# Reshaping a nanobody interface, swap by swap

The target is a centromere protein J C-terminal domain-containing protein from Pseudomonas: MGVAKNPDGSISLSDGSLVNPGQTAVTRPDGIIQHVDGRVEHPDGRIVWPDDTVEYPDGRIVWADGTEQLADGSIKYPDGLAYDAQGNLQEL

The starting binder is a nanobody: QVQLQESGGGLVQAGGSLRLSCAASGSISSIDAVGWYRQAPGKQREFVAISPGGRANYAGSVKGRFTISRDNAKNTVYLQMNSLEPEDTAVYYCNVIIGREHYWGQGTQVTVSA

In silico complex, binder last:
Amino acid sequence: MGVAKNPDGSISLSDGSLVNPGQTAVTRPDGIIQHVDGRVEHPDGRIVWPDDTVEYPDGRIVWADGTEQLADGSIKYPDGLAYDAQGNLQEL
Amino acid sequence: QVQLQESGGGLVQAGGSLRLSCAASGSISSIDAVGWYRQAPGKQREFVAISPGGRANYAGSVKGRFTISRDNAKNTVYLQMNSLEPEDTAVYYCNVIIGREHYWGQGTQVTVSA
């Protein structure tokens, strides 16, 4: 059994994973971080939520259906329909 | 036809909290997303929050302070606003998306005094 508690309260697992001191997340050797709330952080900075929503480091959020929302709140649906940062429909 | 009516606005001191409500009525099918926008005097309407499901995206200026939610049984959308700042002073508009159509309320005034 390769479980070891570290001085800062984190826990090292035998597969090389690290449980944080609050035991709310596990960092895998490949850099993936699994949280107790179900979100998964990837080494490229993406956060994947249990509802399949994806957050990107630039503030872009992609909804489960592929709809893109930029950090300014503008929305682009998969079929090309779009609303600007003020919530107004955009012409294609 | 969908009608939205906001409530819960008012005058509050900086650091205070308000909870906005938005009641949806009319011919309501499945709601795709709920949101809030705001317009301060002399500025364009800006995005505050939107939630296509159980998760939400927030404008950077309100992250950590505002929480959007909804109660589908009551067709009601909420915005919990904490740690309010004078810069949050604006008319707040409820936004509901049904079938890719955006529906808007008439707005509720929030005024945050120093």

The site is a stretch of β-strands displaying aromatic and aliphatic side chains, including target Trp49, Trp63, Ile75, Tyr77 and Tyr83. Its loops carry the acidic Asp51, Asp65 and Asp79. The binder's CDR2 loop covers the tryptophans, its CDR3 loop covers the tyrosines, and its framework meets target Gln86 to Asn88.

All structures and effects on binding here come from computation rather than experiment. Numbering is sequential along each chain, not by an antibody scheme, and every swap is in the binder.

## Arg100Lys and His102Phe

In CDR3, Arg100 forms a salt bridge with target Asp79 and touches Tyr77, Leu81 and Tyr83, while His102 rests against target Tyr83.

Together the swaps are predicted to be harmless but no help, so the starting design stays. Lys100 touches target Asp79 and Leu81 without the salt bridge, and Phe102 still meets target Tyr83. New contacts elsewhere may offset the loss.

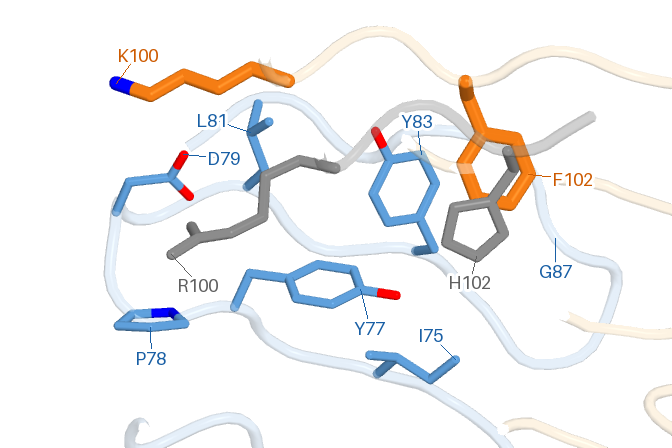
Arg100Lys and His102Phe near target Asp79, Leu81 and Tyr83, with old side chains gray, new ones orange and target residues blue. Throughout, dashed lines are the polar contacts of just the one model drawn; the text follows the consensus of the predictions, so the two can differ.

## Ile50Lys

Ile50, in CDR2, lies against target Trp63.

With lysine here, the binder is far less likely to bind, by the model, and the swap is dropped. No reliable placement on the target emerges. A likely cause is the cost of burying a charge on a nonpolar patch.

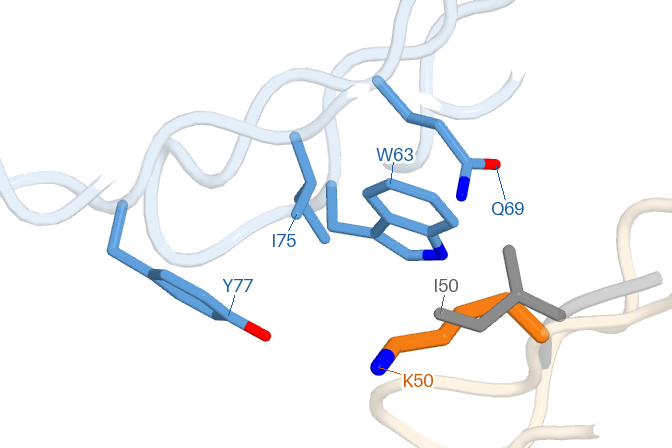
Ile50Lys with target Trp63, Gln69, Ile75 and Tyr77.

## Pro52Val and Arg55Glu

Further along CDR2, Pro52 touches target Trp63, and Arg55 leans on target Trp49 while pairing with target Glu55.

This variant is predicted to be very harmful and is discarded. The model cannot settle on a bound arrangement. Glutamate may be repelled by the target's nearby acids, though the loss of proline could also contribute.

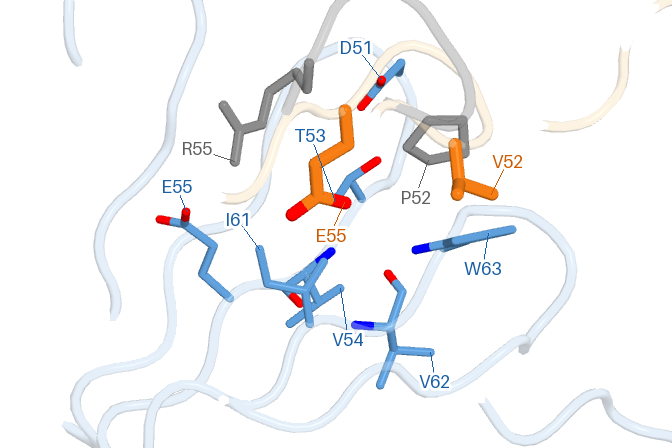
Pro52Val and Arg55Glu, overlaid on the earlier pose, near target Asp51, Glu55 and Trp63.

## Arg55Trp and Arg100Pro

These arginines form salt bridges in different parts of the site, Arg55 with target Glu55 and Arg100 with target Asp79.

By the model, binding becomes much less likely, so both arginines stay. There is no dependable complex to inspect. Lost charge pairing, tryptophan's bulk and proline's constraint on the backbone are all plausible causes.

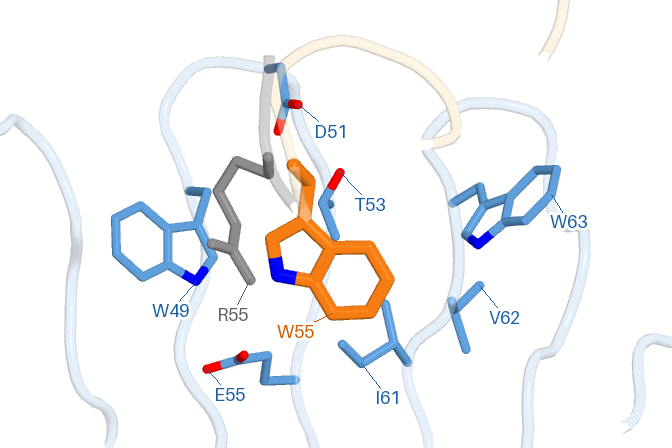
Arg55Trp, overlaid on the earlier pose, near target Trp49, Glu55 and Trp63.

## Ile97Arg

Ile97, in CDR3, only grazes target Ile75 and Tyr77.

The variant is predicted to bind more tightly and becomes the best design so far. Arg97 lies along target Tyr77 and forms a salt bridge with Asp79. Arginine probably helps in this setting because its long chain can cover a ring while its tip reaches an acid. Other contacts shift too: binder Ile50 gains target Ile75, while binder Arg55 loses its bridge to target Glu55.

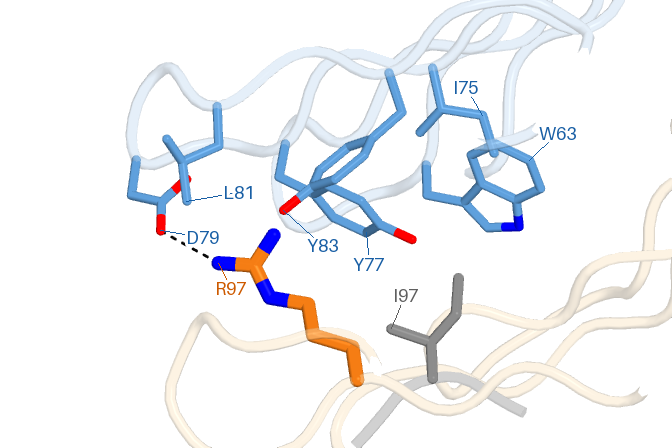
Ile97Arg with target Ile75, Tyr77 and Asp79.

## Ile50Lys and Asn57Gly

Ile50 now touches target Trp63 and Ile75. Asn57, also in CDR2, contacts target Ile61 and Trp63 and hydrogen-bonds to Gln69.

The pair is predicted to be harmful and is not kept. Lys50 retains target Ile75 but leaves Trp63, and Gly57 hardly reaches its former partners. Both swaps thin the cover over target Trp63, which may explain the decline.

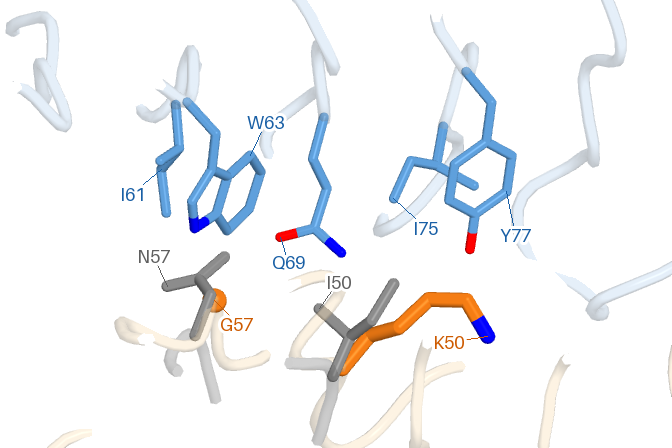
Ile50Lys and Asn57Gly with target Ile61, Trp63, Gln69 and Ile75.

## Ile50Trp and Arg97Leu

Ile50 sits against target Trp63 and Ile75, while Arg97 spans target Tyr77 and Asp79.

This variant is predicted to bind far more weakly, and neither swap goes forward. Trp50 meets target Gln69 and Ile75 but no longer Trp63. Leu97 keeps target Tyr77 without a salt bridge, and binder His102 loses contacts with the target tyrosines. The large ring may fit poorly, but its effect is not isolated.

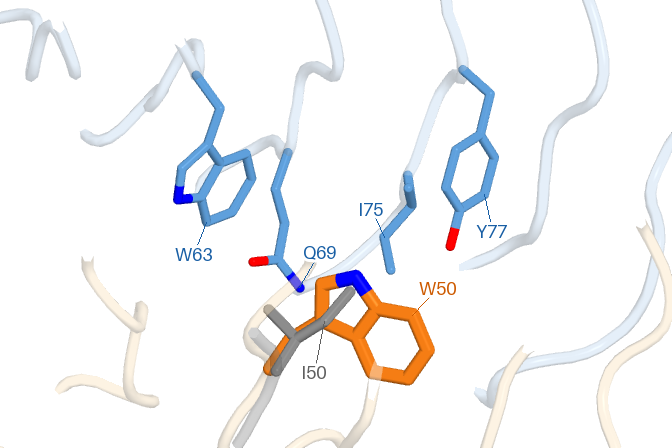
Ile50Trp with target Trp63, Gln69 and Ile75.

## Gly54Ser and Arg55Leu

Gly54, in CDR2, only skims target Asp51 and Trp63. Arg55 touches target Trp49, Asp51 and Thr53, with backbone hydrogen bonds to Asp51 and Trp63.

The model makes this variant less likely to bind, so it is set aside. Ser54 hydrogen-bonds to target Asp51, but Leu55 loses that partner while keeping the others. Removing a positive charge beside an acid may cost more than serine returns.

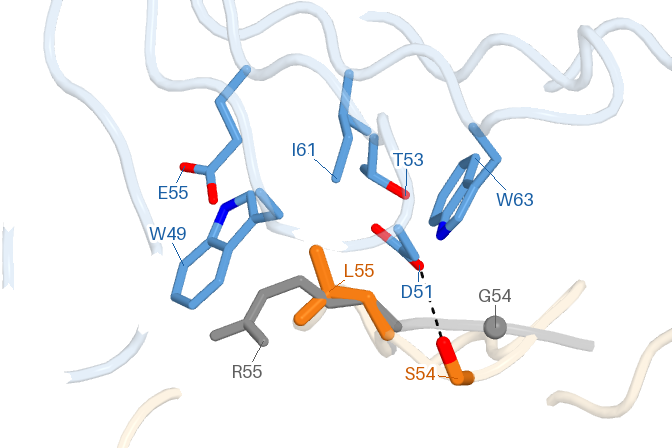
Gly54Ser and Arg55Leu with target Trp49, Asp51 and Thr53.

## Gly54Arg and Arg55Thr

The same positions change again: Gly54, at the fringe of the interface, and Arg55, against target Trp49, Asp51 and Thr53.

Weaker binding is predicted, and the best design so far stands. Arg54 scarcely reaches target Asp51, whereas Thr55 hydrogen-bonds to it and retains most of the old contacts. The local contacts do not clearly explain the result, though binder Phe47 and Arg100 each lose some packing.

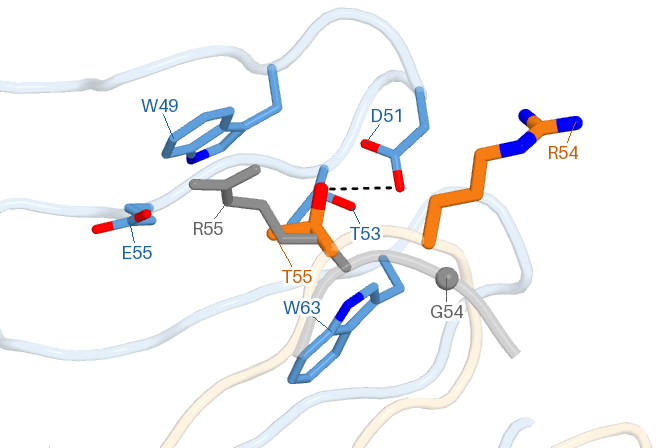
Gly54Arg and Arg55Thr with target Trp49, Asp51 and Trp63.

## Arg55Trp and Arg97Trp

Arg55 lies by target Trp49 and Asp51, and Arg97 by target Tyr77 and Asp79, so each faces both a ring and an acid.

The double swap is predicted to be strongly harmful and is rejected. No trustworthy binding mode appears. Tryptophan offers no positive charge and may be too bulky, but either position could be responsible.

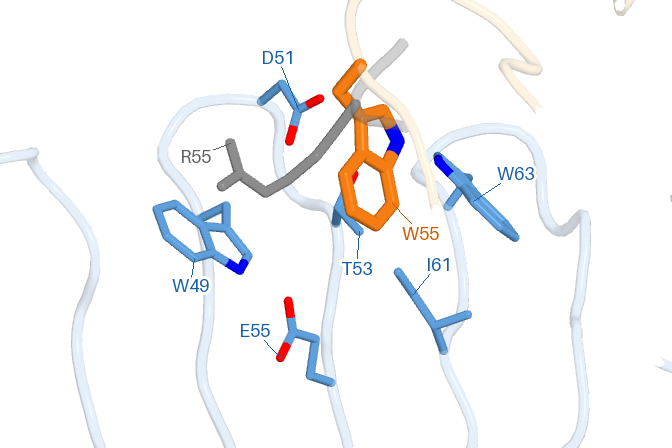
Arg55Trp, overlaid on the earlier pose, beside target Trp49, Asp51 and Thr53.

## Pro52Lys and His102Tyr

Pro52 rests on target Trp63 and Thr67. His102 touches target Tyr77 and Tyr83, hydrogen-bonding to the latter.

These swaps are predicted to be helpful, and both join Arg97 in the best design so far. Lys52 preserves proline's contacts and adds a backbone hydrogen bond to target Trp63 and a salt bridge with Asp65. Tyr102 touches both target tyrosines and hydrogen-bonds to Tyr77. Either swap may supply the gain, which comes despite binder Asp32 now lying near the like charge of target Asp65.

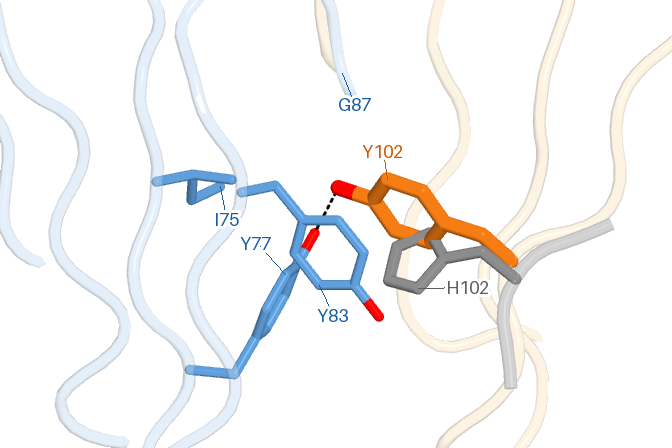
His102Tyr with target Tyr77, Tyr83 and Gly87.

## Arg100His

Arg100 currently touches target Leu81 and forms a salt bridge with Asp79.

Predicted binding is essentially unchanged, and arginine is retained. His100 gives up target Leu81 but stays against Asp79 with a hydrogen bond. A polar contact may suffice here, perhaps because binder Arg97 already pairs with that acid.

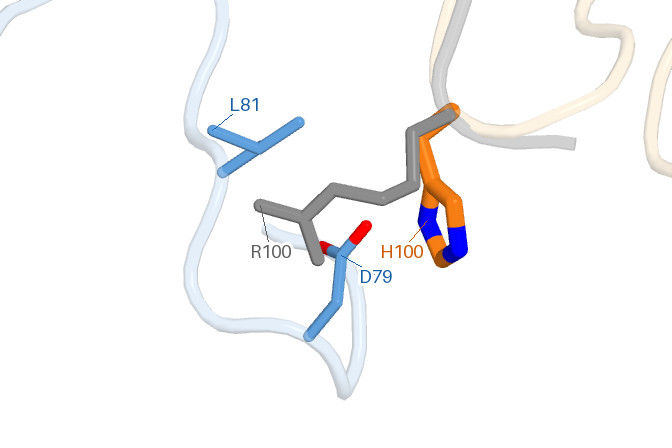
Arg100His with target Asp79 and Leu81.

## Arg97Ile and Tyr102Phe

Arg97 engages target Tyr77 and Asp79. Tyr102 contacts target Tyr83 and hydrogen-bonds to Tyr77.

By the model, this variant is about as likely to bind, so it is not adopted. Ile97 only brushes target Tyr77, and Phe102 touches target Tyr83 and Gly87. Binder Arg100 may compensate by picking up target Tyr77 and a backbone hydrogen bond to Tyr83. Evidently this design can spare both Arg97 and the hydroxyl of Tyr102.

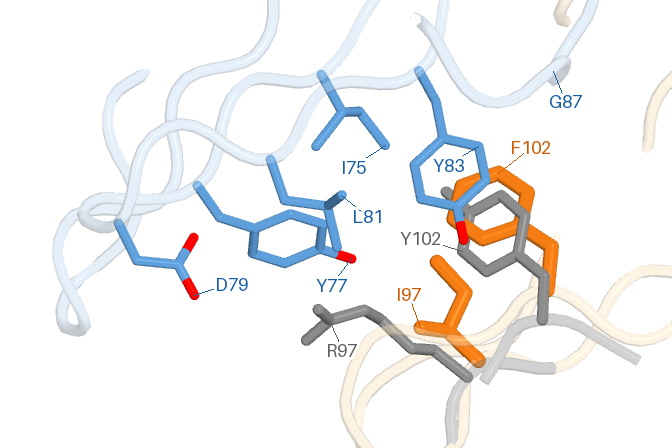
Arg97Ile and Tyr102Phe with target Tyr77, Asp79 and Tyr83.

## Arg97Leu

Here Arg97, which lies on target Tyr77 and bridges to Asp79, changes alone.

The swap is predicted to be harmless, with no gain, and Arg97 remains. Leu97 touches target Tyr77 and Leu81, while binder Arg100 and Tyr102 gain backbone hydrogen bonds to target Tyr83. These may make up for the salt bridge. The result also points to Trp50 as the likelier problem in the earlier Ile50Trp and Arg97Leu pair, although the surrounding design differed.

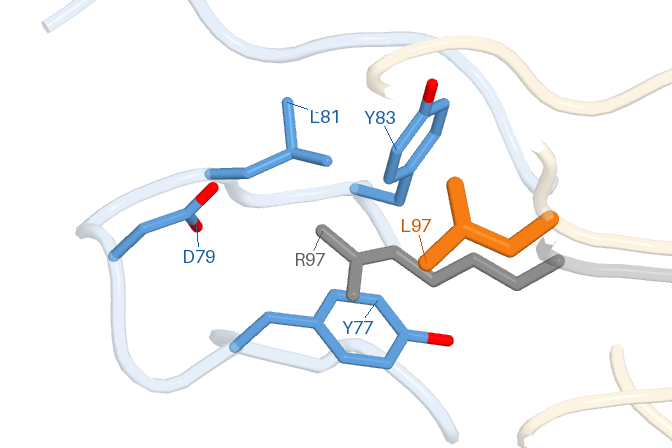
Arg97Leu with target Tyr77, Asp79 and Leu81.

## Ala33Pro and Arg55His

Ala33, in CDR1, makes only glancing contact with target Tyr77. Arg55 lies against target Trp49 and Thr53 and now forms a salt bridge with Asp51.

Tighter binding is predicted, making this the best design so far. Pro33 settles against target Tyr77. His55 keeps target Trp49 and Thr53, hydrogen-bonds to Asp51 and makes a backbone hydrogen bond to Trp63. Binder Asp32 is also no longer close to target Asp65. Better packing and less repulsion could both help, and neither swap can take sole credit.

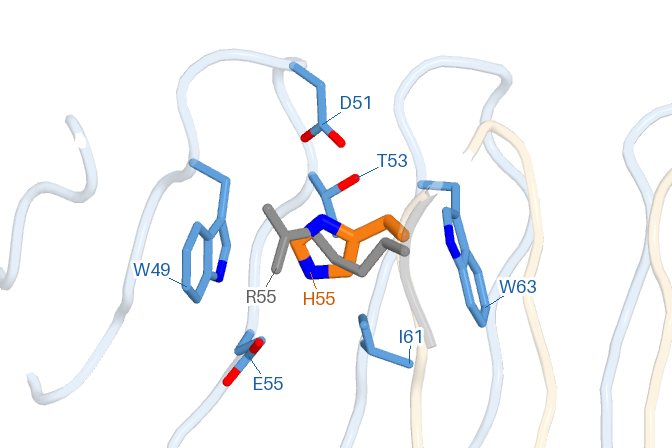
Arg55His with target Trp49, Asp51, Thr53 and Trp63.

## Lys52Pro and His55Arg

These swaps restore starting residues. Lys52 contacts target Trp63 and Thr67 and pairs with Asp65, while His55 engages target Trp49, Asp51, Thr53 and Trp63.

The reversal is predicted to be very harmful and is discarded. Pro52 keeps the packing but loses the salt bridge and backbone hydrogen bond, and Arg55 misses target Asp51 and Thr53. CDR3 loses contacts as well. This suggests that CDR2's polar links help seat the whole binder.

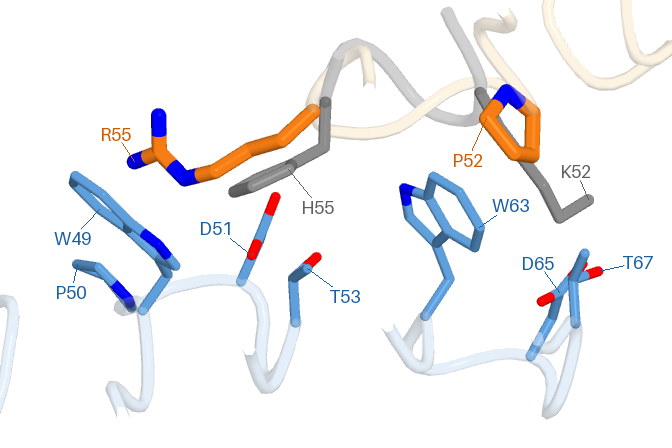
Lys52Pro and His55Arg with target Trp49, Asp51, Trp63 and Asp65.

## Ile50Asn and Lys52Pro

Ile50 and Lys52 both lean on target Trp63, and the lysine also reaches target Asp65 and Thr67.

The model finds this variant far less likely to bind, so it is dropped. Asn50 trades target Trp63 for a hydrogen bond to Gln69. Pro52 keeps the backbone hydrogen bond this time, but again lacks the salt bridge. That shared loss suggests Lys52 matters, though it is never changed alone.

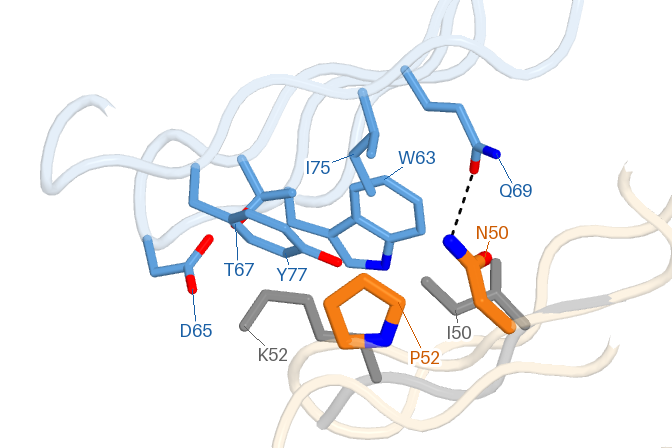
Ile50Asn and Lys52Pro with target Trp63, Asp65 and Gln69.

## Arg97Phe and Arg100Leu

Both arginines pair with target Asp79. Arg97 also touches target Tyr77, and Arg100 contacts target Leu81 and Tyr83.

The variant is predicted to bind more weakly, and the arginines stay. Phe97 lies against target Tyr77 and Tyr83, but Leu100 finds no lasting contact. Earlier swaps at either position were tolerated while the other kept its arginine, so leaving target Asp79 without any polar partner here may be the cost.

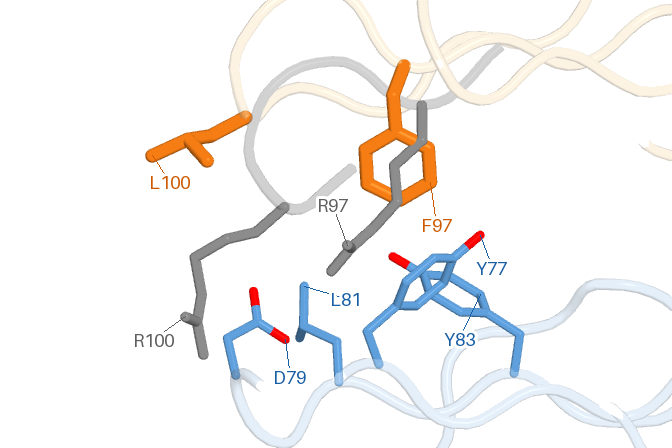
Arg97Phe and Arg100Leu with target Tyr77, Asp79, Leu81 and Tyr83.

## The final design

The best design overall carries Ala33Pro, Pro52Lys, Arg55His, Ile97Arg and His102Tyr: QVQLQESGGGLVQAGGSLRLSCAASGSISSIDPVGWYRQAPGKQREFVAISKGGHANYAGSVKGRFTISRDNAKNTVYLQMNSLEPEDTAVYYCNVRIGREYYWGQGTQVTVSA

It is predicted to bind far more tightly than the starting design, and its interface is modelled with confidence.

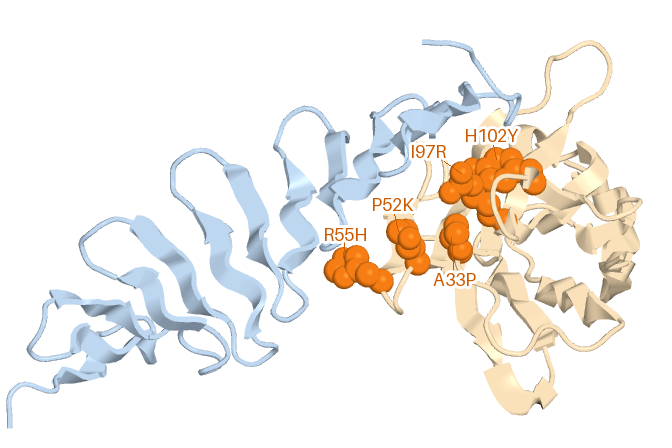
The final complex, with the target pale blue, the binder pale orange and the side chains that differ from the start as orange spheres.

## What this target wants from a binder

The predictions favor covering the target's aromatic strands while giving its acidic loops positive or polar partners. In CDR2, that means a moderately sized nonpolar Ile50 on target Trp63, a long, positive Lys52 reaching target Asp65, a compact, polar His55 by target Trp49 and Asp51, and Asn57 hydrogen-bonding to target Gln69.

Around target Tyr77 and Tyr83, they favor binder Pro33 and an aromatic ring at position 102. Positions 97 and 100 allow more variety, apparently provided one keeps a positive partner for target Asp79. Binder framework residues Tyr37, Gln44, Arg45, Phe47 and Trp104 hold the target loop from Ala85 to Asn88, though alternatives are untested.

The clearest thing to avoid is lysine at binder position 50. With less certainty, because the swaps come in pairs, the predictions also disfavor tryptophan or asparagine at 50, a return to proline at 52, glutamate or tryptophan at 55, glycine at 57, and nonpolar side chains at both 97 and 100.